Interviewer: What surface of the target does this antibody Fv cover?

Designer: It lies across the strands of the toxin ParE1/3/4, reaching the neighbouring helices and loops. That face mixes hydrophobic side chains with polar and charged ones. All structures and changes in binding described here are computed, not measured.

Interviewer: The target sequence is: MPVKIVWTQAARSGLKKIYKDIAREQPLAADRYAARLRGKILLLVDQPRLGQRHEDISPAARMLVEAPYVVLYETQPNTDDGPIDVIEIVHVVDGRRDLRALY

The starting design is: VH: QVQLVQSGAEVKKPGASVKVSCKASGYTSKLININWVRQATGQGLEWMGWMILFNGDTGYAQKFQGRVTMTRNTSISTAYMELSSLRSEDTAVYYCARIRLSASKYASDGSYVWGQGTTVTVSS VL: QSVLTQPPSVSAAPGQKVTISCSGSSSNIGDFDVYWYQQLPGTAPKLLIYSDSYRASGIPDRFSGSKSGTSATLGITGLQTGDEADYYCGTEDDSSDTSGVFGGGTKLTVL

Modelled complex:
């Protein structure tokens, strides 16, 4: 059964901010980075548990890295095996700056 | 049990500012996105903006851009919404809320609640 | 306008059913999940339906939601007098930087 990917407002805003920050100086790099981030996220359709668990952030949080950027997401249900119904992309952030705010 | 508790009613004159607080309690996640929604008497719900609690990032509705500022104090898990240059049309009940977007039947609905509302009255 | 359109009011007798429509566009209902809220007089809104058709915890199965294209529908069967309330649909809208939008609300009267 196909997994549904849902984006929060924060995640869409985060991706847009990353794109704009890069595009200001390097427009082609911004397109390349956005494509890589979206492609990495699409891997979750087949591998919903690809990201490492980060229960220190939230009980269901998983982290998918496309350095220096980080995708914070959750699976629903929050299980270690079995079918997944939904992947919620909760935030897309700069790993060096915004992860420090979590800790 | 999760809840959002808001500050008390405010009476303001035109041109003043108001700052409403929203304390989040019972949450175990650092990934809380707080929305602000207002409702004038006898009117519908009007979305004002959102703020990510952990890093303070915001998205404001175009109508309120330039007049609204959303902030937080993470040490006490409290979000704030400040609306400046108040007019009589800003008289409304102001809510903070966590709005659910998840499609999963496994998600806990108890974490997606609304605050009790804060009545702001703007009159001369 | 990316405003969601709902009928201003609906009414029916106890035990009957009603539907409440919510019309939007490709920039909102067409692209994003729809939620429905019930607001009893003098109270904050309460979540009924999320993700188009899923009932919130504790909501009886006589409440249902559906979506087709750019329109969503809330169905309520077996009407009770306690169902008298305002009902709002809501979703996101990306026609000008991501924002939230609500319908204008529907007043349900149970006669």

Designer: Binder residues carry H: for the heavy chain or L: for the light, and target residues have no prefix. Numbering is sequential along each chain, with no antibody scheme. Each variant is compared with the reference, the best design so far.

Interviewer: Round one changes H:Leu31 to Lys and L:Gly100 to Thr. How does that affect binding?

Designer: It erodes predicted binding severely. H:Leu31, in CDR-H1, nestles against Ile57, Val90 and His91, while L:Gly100 only grazes Gln9. The variant has no reliable pose. Burying a charge in that largely hydrophobic patch is the likely problem, though the substitutions are not separated.

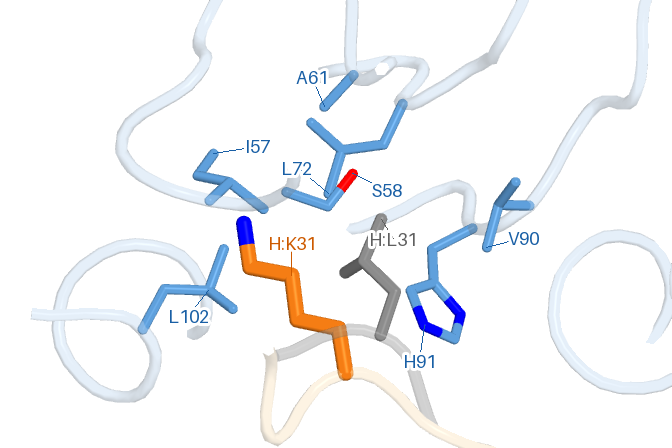
H:Leu31 to Lys is overlaid on the reference pose, with the old side chain gray, the new one orange and target residues, including Ile57, Val90 and His91, blue. Dashes in these pictures mark polar contacts in a single prediction; a bond that most other predictions lack is treated as absent in the text.

Interviewer: Would H:Leu101 to Pro be a step backward?

Designer: No, the prediction is more like standing still. Either residue at this CDR-H3 position just brushes Glu88, so there seems little to lose. H:Tyr106 picks up contact with Gln76, but the reference stays.

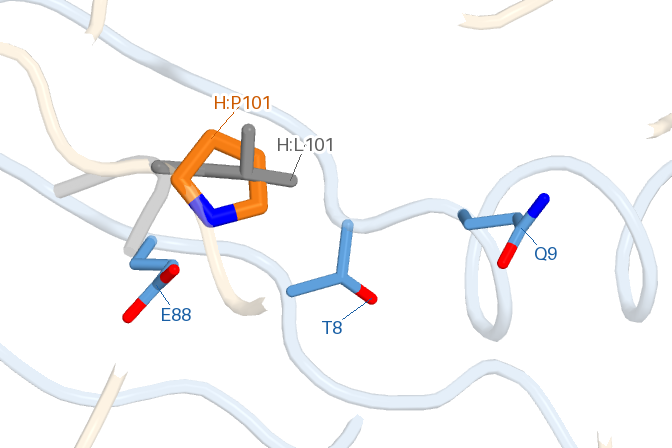
H:Leu101 to Pro is shown with Thr8, Gln9 and Glu88.

Interviewer: What does H:Phe54 to Asp do to the strength of the complex?

Designer: It weakens the modelled complex greatly. The CDR-H2 ring rests against His91 and Leu102, and with aspartate the binder cannot be placed confidently. This substitution stands alone, so the position clearly matters. A small, charged group presumably cannot replace the ring's hydrophobic surface.

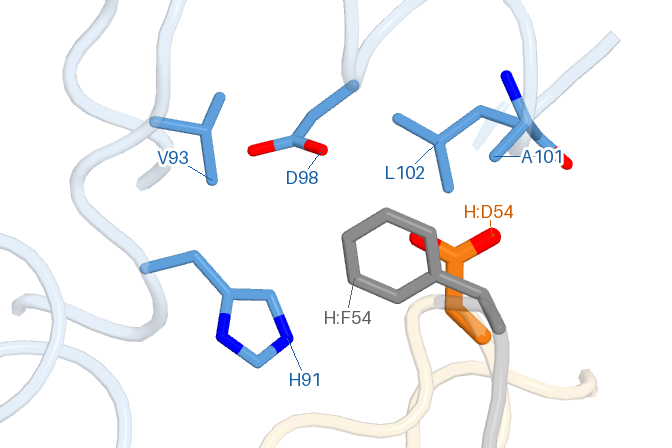
H:Phe54 to Asp is overlaid on the reference pose near His91, Asp98 and Leu102.

Interviewer: If we change H:Trp50 to Leu and L:Asp97 to Trp, do we lose affinity?

Designer: Yes, predicted affinity falls. H:Trp50 spans Gln9, Ala10 and Ser13 on a helix, whereas leucine reaches only Gln9. L:Trp97 lies against Lys16 but gives up the aspartate's salt bridge to it. Either loss could be responsible, and new contacts with Ser58 and Val93 elsewhere do not compensate.

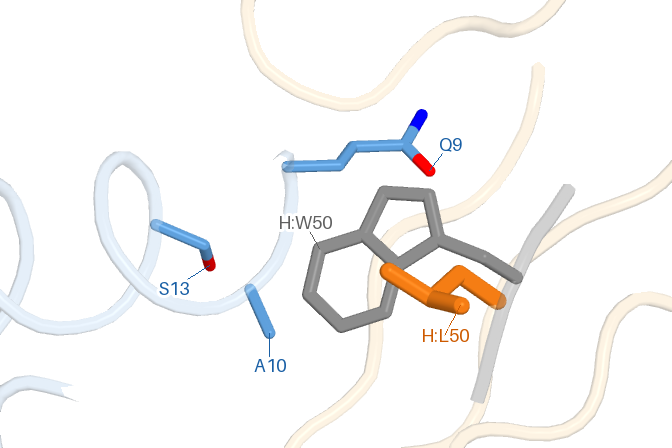
H:Trp50 to Leu is shown with Gln9, Ala10 and Ser13.

Interviewer: How does L:Gly100 to Val change binding?

Designer: It boosts predicted binding, and this variant becomes the reference. The contacts do not explain why: valine skims Gln9 just as glycine does, and H:Ser104 loses contact with Val86. Valine might steady CDR-L3, but that is conjecture.

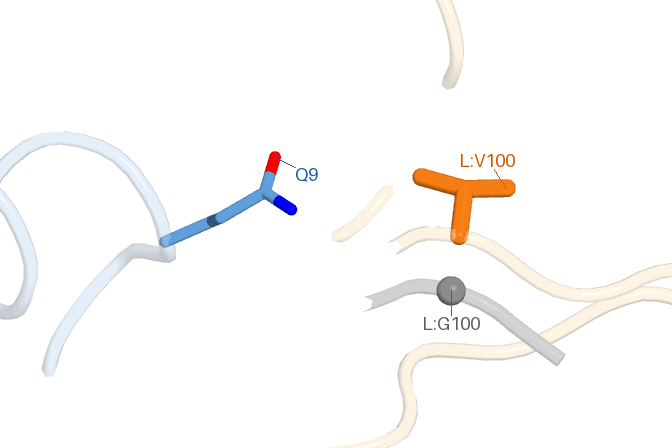
L:Gly100 to Val is shown beside Gln9.

Interviewer: Would H:Asp57 to Trp with H:Ser104 to Leu be a step backward?

Designer: Yes, computed binding worsens sharply. In the reference, H:Asp57 forms a salt bridge with Lys17, despite sitting near the like-charged Asp98, and H:Ser104 hydrogen-bonds to Gln76. The variant yields no dependable pose. Lost polar contacts or added bulk could be the cause, at either position.

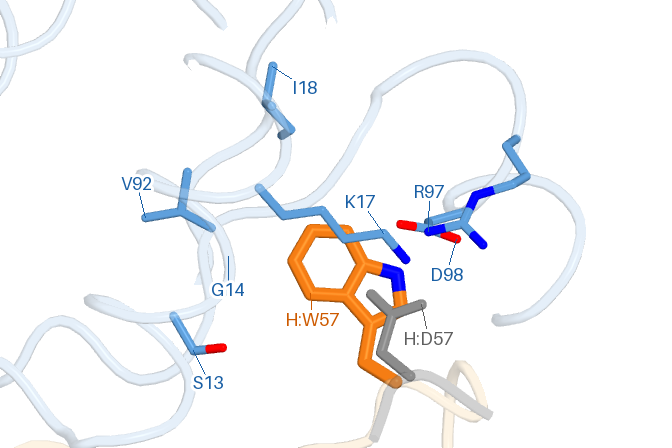
H:Asp57 to Trp is overlaid on the reference pose near Ser13, Lys17 and Asp98.

Interviewer: What do H:Leu31 to Lys and H:Ser102 to Arg do to the complex?

Designer: They are predicted to weaken it greatly, again leaving no trustworthy pose. The leucine's contacts with Ile57, Ser58, Val90 and His91 are at stake, as is the serine's hydrogen bond to Glu88. Both rounds with H:Lys31 fare badly, which points to the lysine without isolating it.

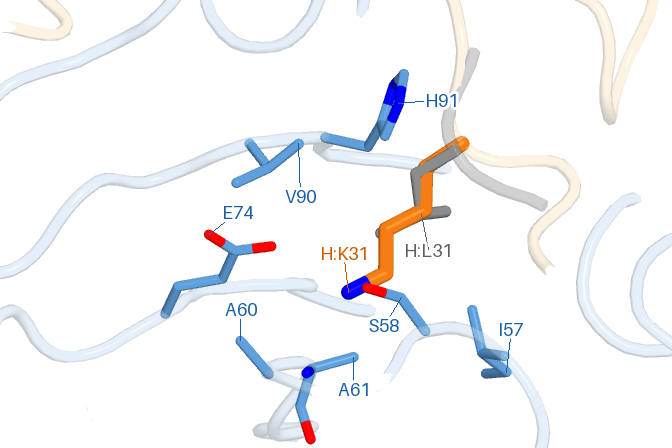
H:Leu31 to Lys is overlaid on the reference pose among Ile57, Ser58, Val90 and His91.

Interviewer: If we change H:Ile52 to Ala and L:Thr98 to Asp, do we lose affinity?

Designer: No, the prediction is a gain, and both join L:Val100 in the reference. Locally, contact shrinks: alanine hardly reaches Ala10 and His91, where isoleucine sits snugly, and L:Asp98 loses the threonine's hold on Gln9. Elsewhere, H:Ser104 meets Val86, H:Tyr106 meets Asp85, and H:Asp57 is no longer close to the target's Asp98. The binder may be settling more comfortably, but neither substitution can take sole credit.

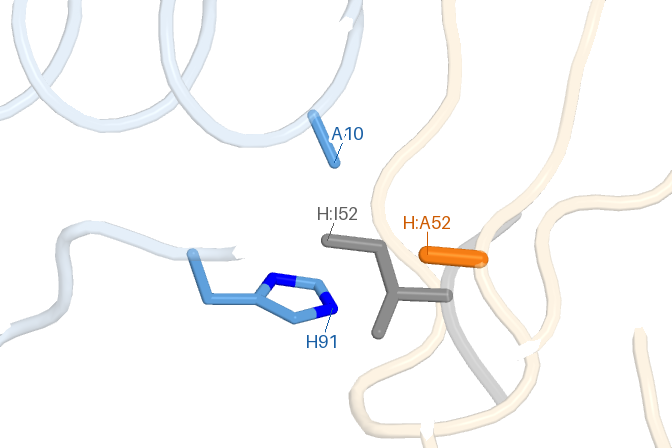
H:Ile52 to Ala is shown with Ala10 and His91.

Interviewer: How do H:Leu31 to Ile and H:Asp57 to Ile change binding?

Designer: They erode modelled binding severely. H:Ile31 keeps Ile57, Ser58 and Val90, trading Glu74 for His91. H:Ile57 loses the salt bridge to Lys17 and only grazes Ser13. That lost bridge is a plausible cause, though the different branching at H:31 may also cost something.

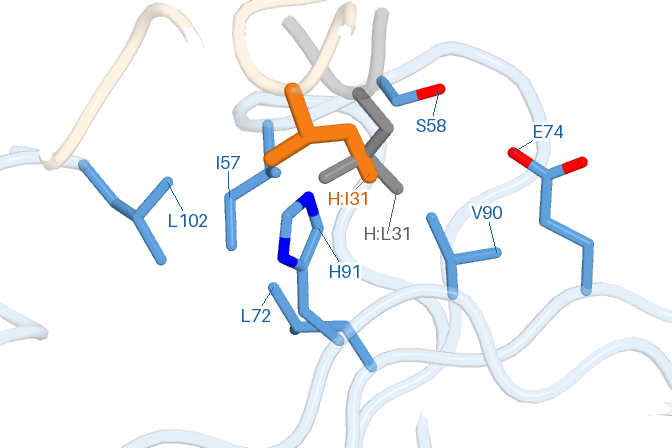
H:Leu31 to Ile is shown with Ile57, Ser58, Glu74, Val90 and His91.

Interviewer: Would H:Thr28 to Trp with L:Ser99 to Gln set the binder back?

Designer: Yes, predicted binding is far worse. H:Thr28 sits against Pro59 and L:Ser99 brushes Gln9, but neither replacement keeps a stable contact. H:Tyr27 takes over at Pro59, H:Ser29 leaves Ser58, and H:Lys30 loses both its packing and its backbone hydrogen bond with Ile57. This suggests that the bulky tryptophan displaces CDR-H1 from the target loop, although the glutamine may contribute.

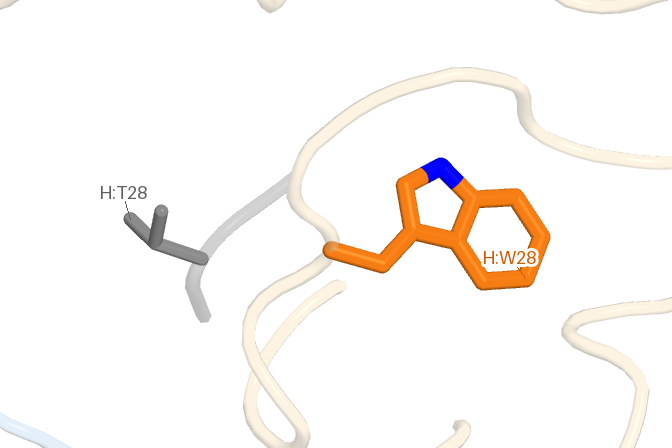
H:Thr28 to Trp is shown with the old binder laid onto the new pose and no target residue close enough to draw.

Interviewer: What do H:Ala103 to Ser and L:Val100 to Ile do to the strength of the complex?

Designer: Nothing notable in the prediction, so neither is kept. Serine exchanges the alanine's contact with Lys4 for a faint touch on Gln76 and Val86. Isoleucine, like valine, scarcely reaches Gln9. A new hydrogen bond from the L:Asp98 backbone to Gln9 brings no net benefit.

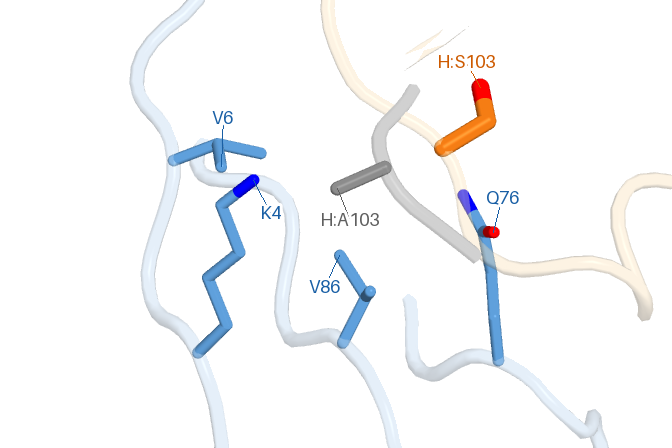
H:Ala103 to Ser is shown with Lys4, Val6, Gln76 and Val86.

Interviewer: If we change L:Ser96 to Leu, do we lose affinity?

Designer: No, affinity is expected to hold. Neither side chain engages the target consistently, which probably explains the tolerance. Neighbouring L:Asp97 gains a salt bridge with Lys16, but the reference is unchanged.

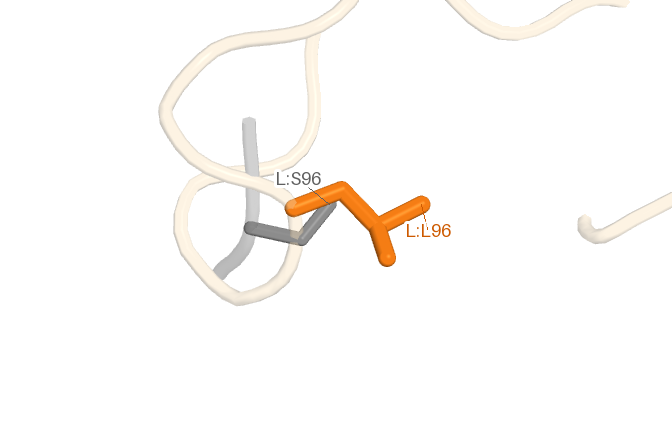
L:Ser96 to Leu is shown with no target residue near enough to draw.

Interviewer: Briefly, how does L:Phe32 to Tyr change binding?

Designer: It leaves predicted binding as is. Both rings at this CDR-L1 position only skim Arg12, and the added hydroxyl appears to find no partner on the target. The phenylalanine stays.

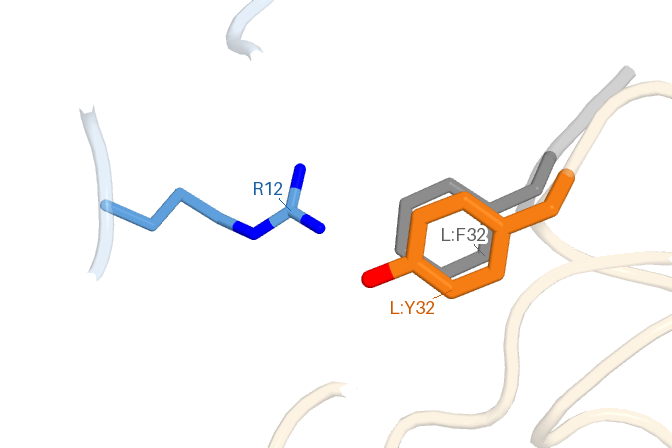
L:Phe32 to Tyr is shown beside Arg12.

Interviewer: Would H:Ser104 to Lys be a step backward?

Designer: No, computed binding stays about level, and the reference stands. Serine lies against Gln76 and Val86, while lysine finds no lasting contact. Those serine contacts seem to contribute little.

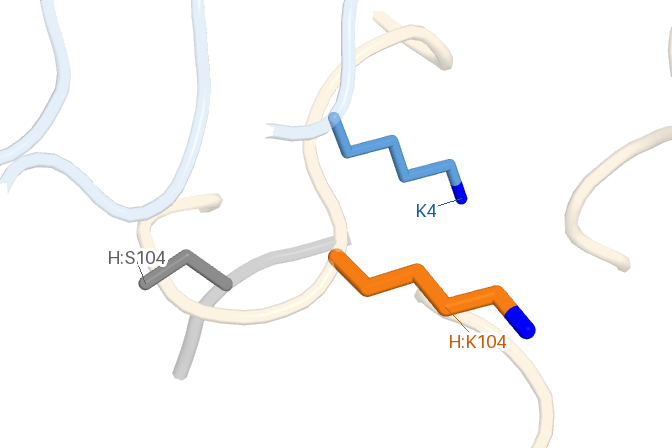
H:Ser104 to Lys is shown near Lys4, with the old binder laid onto the new pose.

Interviewer: What do L:Glu92 to Phe and L:Asp98 to Arg do to the complex?

Designer: They strengthen it in the prediction, and both enter the reference. L:Phe92 gives up a salt bridge with Arg12 to rest against Gln9. Where aspartate has no stable contact, L:Arg98 hydrogen-bonds to the backbone of Trp7, makes a backbone hydrogen bond to Gln9, and lies along Gln9 and Arg12. In the heavy chain, H:Arg100 gains a salt bridge with Glu74, H:Asp57 a hydrogen bond to Ser13, and H:Lys30 contact with Leu102. Together these apparently outweigh placing two arginines close together, though the credit belongs to the pair of substitutions.

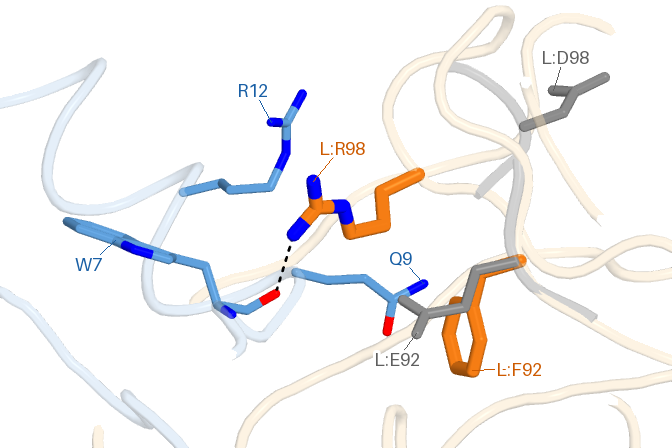
L:Asp98 to Arg and L:Glu92 to Phe are shown with Trp7, Gln9 and Arg12, with the old binder laid onto the new pose.

Interviewer: If we change H:Ser104 to Asp, do we lose affinity?

Designer: No, predicted affinity is about the same, and serine stays. Aspartate rests on Gln76 without the serine's hydrogen bonds to it or its contact with Asp85. Meanwhile H:Tyr106 gains a hydrogen bond to Asp85, and H:Phe54 loses touch with Leu99. Tolerance of either charge here casts suspicion on H:Trp57 in round six, though H:Leu104 is never tested alone.

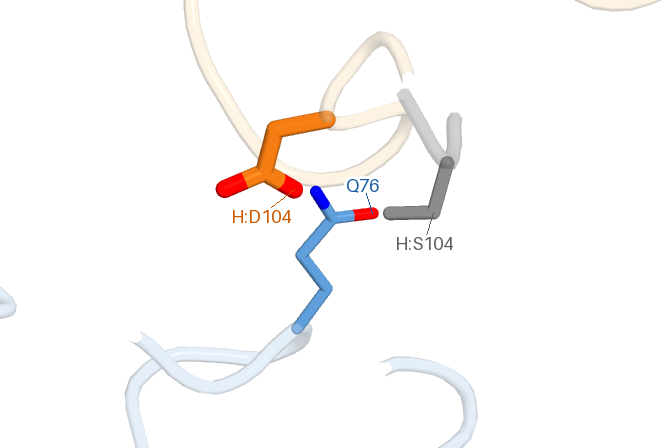
H:Ser104 to Asp is shown beside Gln76, with the old binder laid onto the new pose.

Interviewer: Which design ranks highest overall?

Designer: The one carrying H:Ile52 to Ala, L:Glu92 to Phe, L:Thr98 to Arg and L:Gly100 to Val. Its predicted binding is far better than the starting design's, and its interface is modelled with confidence. Its sequence is: VH: QVQLVQSGAEVKKPGASVKVSCKASGYTSKLININWVRQATGQGLEWMGWMALFNGDTGYAQKFQGRVTMTRNTSISTAYMELSSLRSEDTAVYYCARIRLSASKYASDGSYVWGQGTTVTVSS VL: QSVLTQPPSVSAAPGQKVTISCSGSSSNIGDFDVYWYQQLPGTAPKLLIYSDSYRASGIPDRFSGSKSGTSATLGITGLQTGDEADYYCGTFDDSSDRSVVFGGGTKLTVL

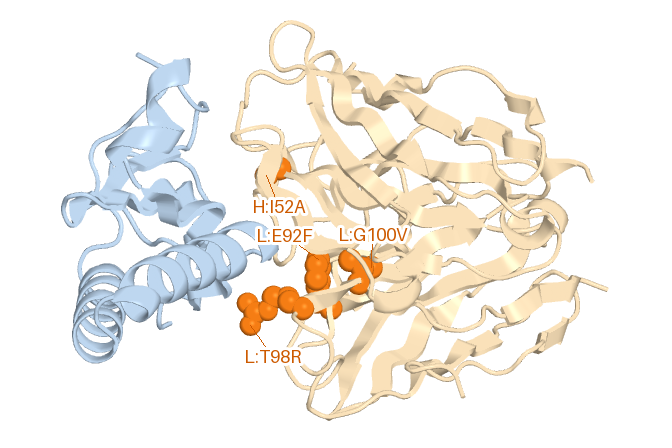
The whole complex is shown with the target pale blue, the binder pale orange and side chains that differ from the start as orange spheres.

Interviewer: So what does this target want from a binder?

Designer: The predictions favor hydrophobic anchors: leucine at H:31 against Ile57 and Val90, and phenylalanine at H:54 against His91 and Leu102. They favor a compact threonine at H:28, with the H:Lys30 backbone bonded to Ile57. Along the helix, they favor tryptophan at H:50, aspartates at H:57 and L:97 facing Lys17 and Lys16, and L:Phe92 paired with L:Arg98 around Gln9. Valine or isoleucine suits L:100, and a small alanine fits at H:52.

Avoid aspartate at H:54 and, on the less direct evidence of paired substitutions, lysine at H:31, bulk at H:28, a smaller side chain at H:50 and hydrophobic replacements for the salt-bridging aspartates. The substitutions at H:101, H:103, L:32 and L:96, like either charge at H:104, make little predicted difference, so those positions appear to offer the most freedom.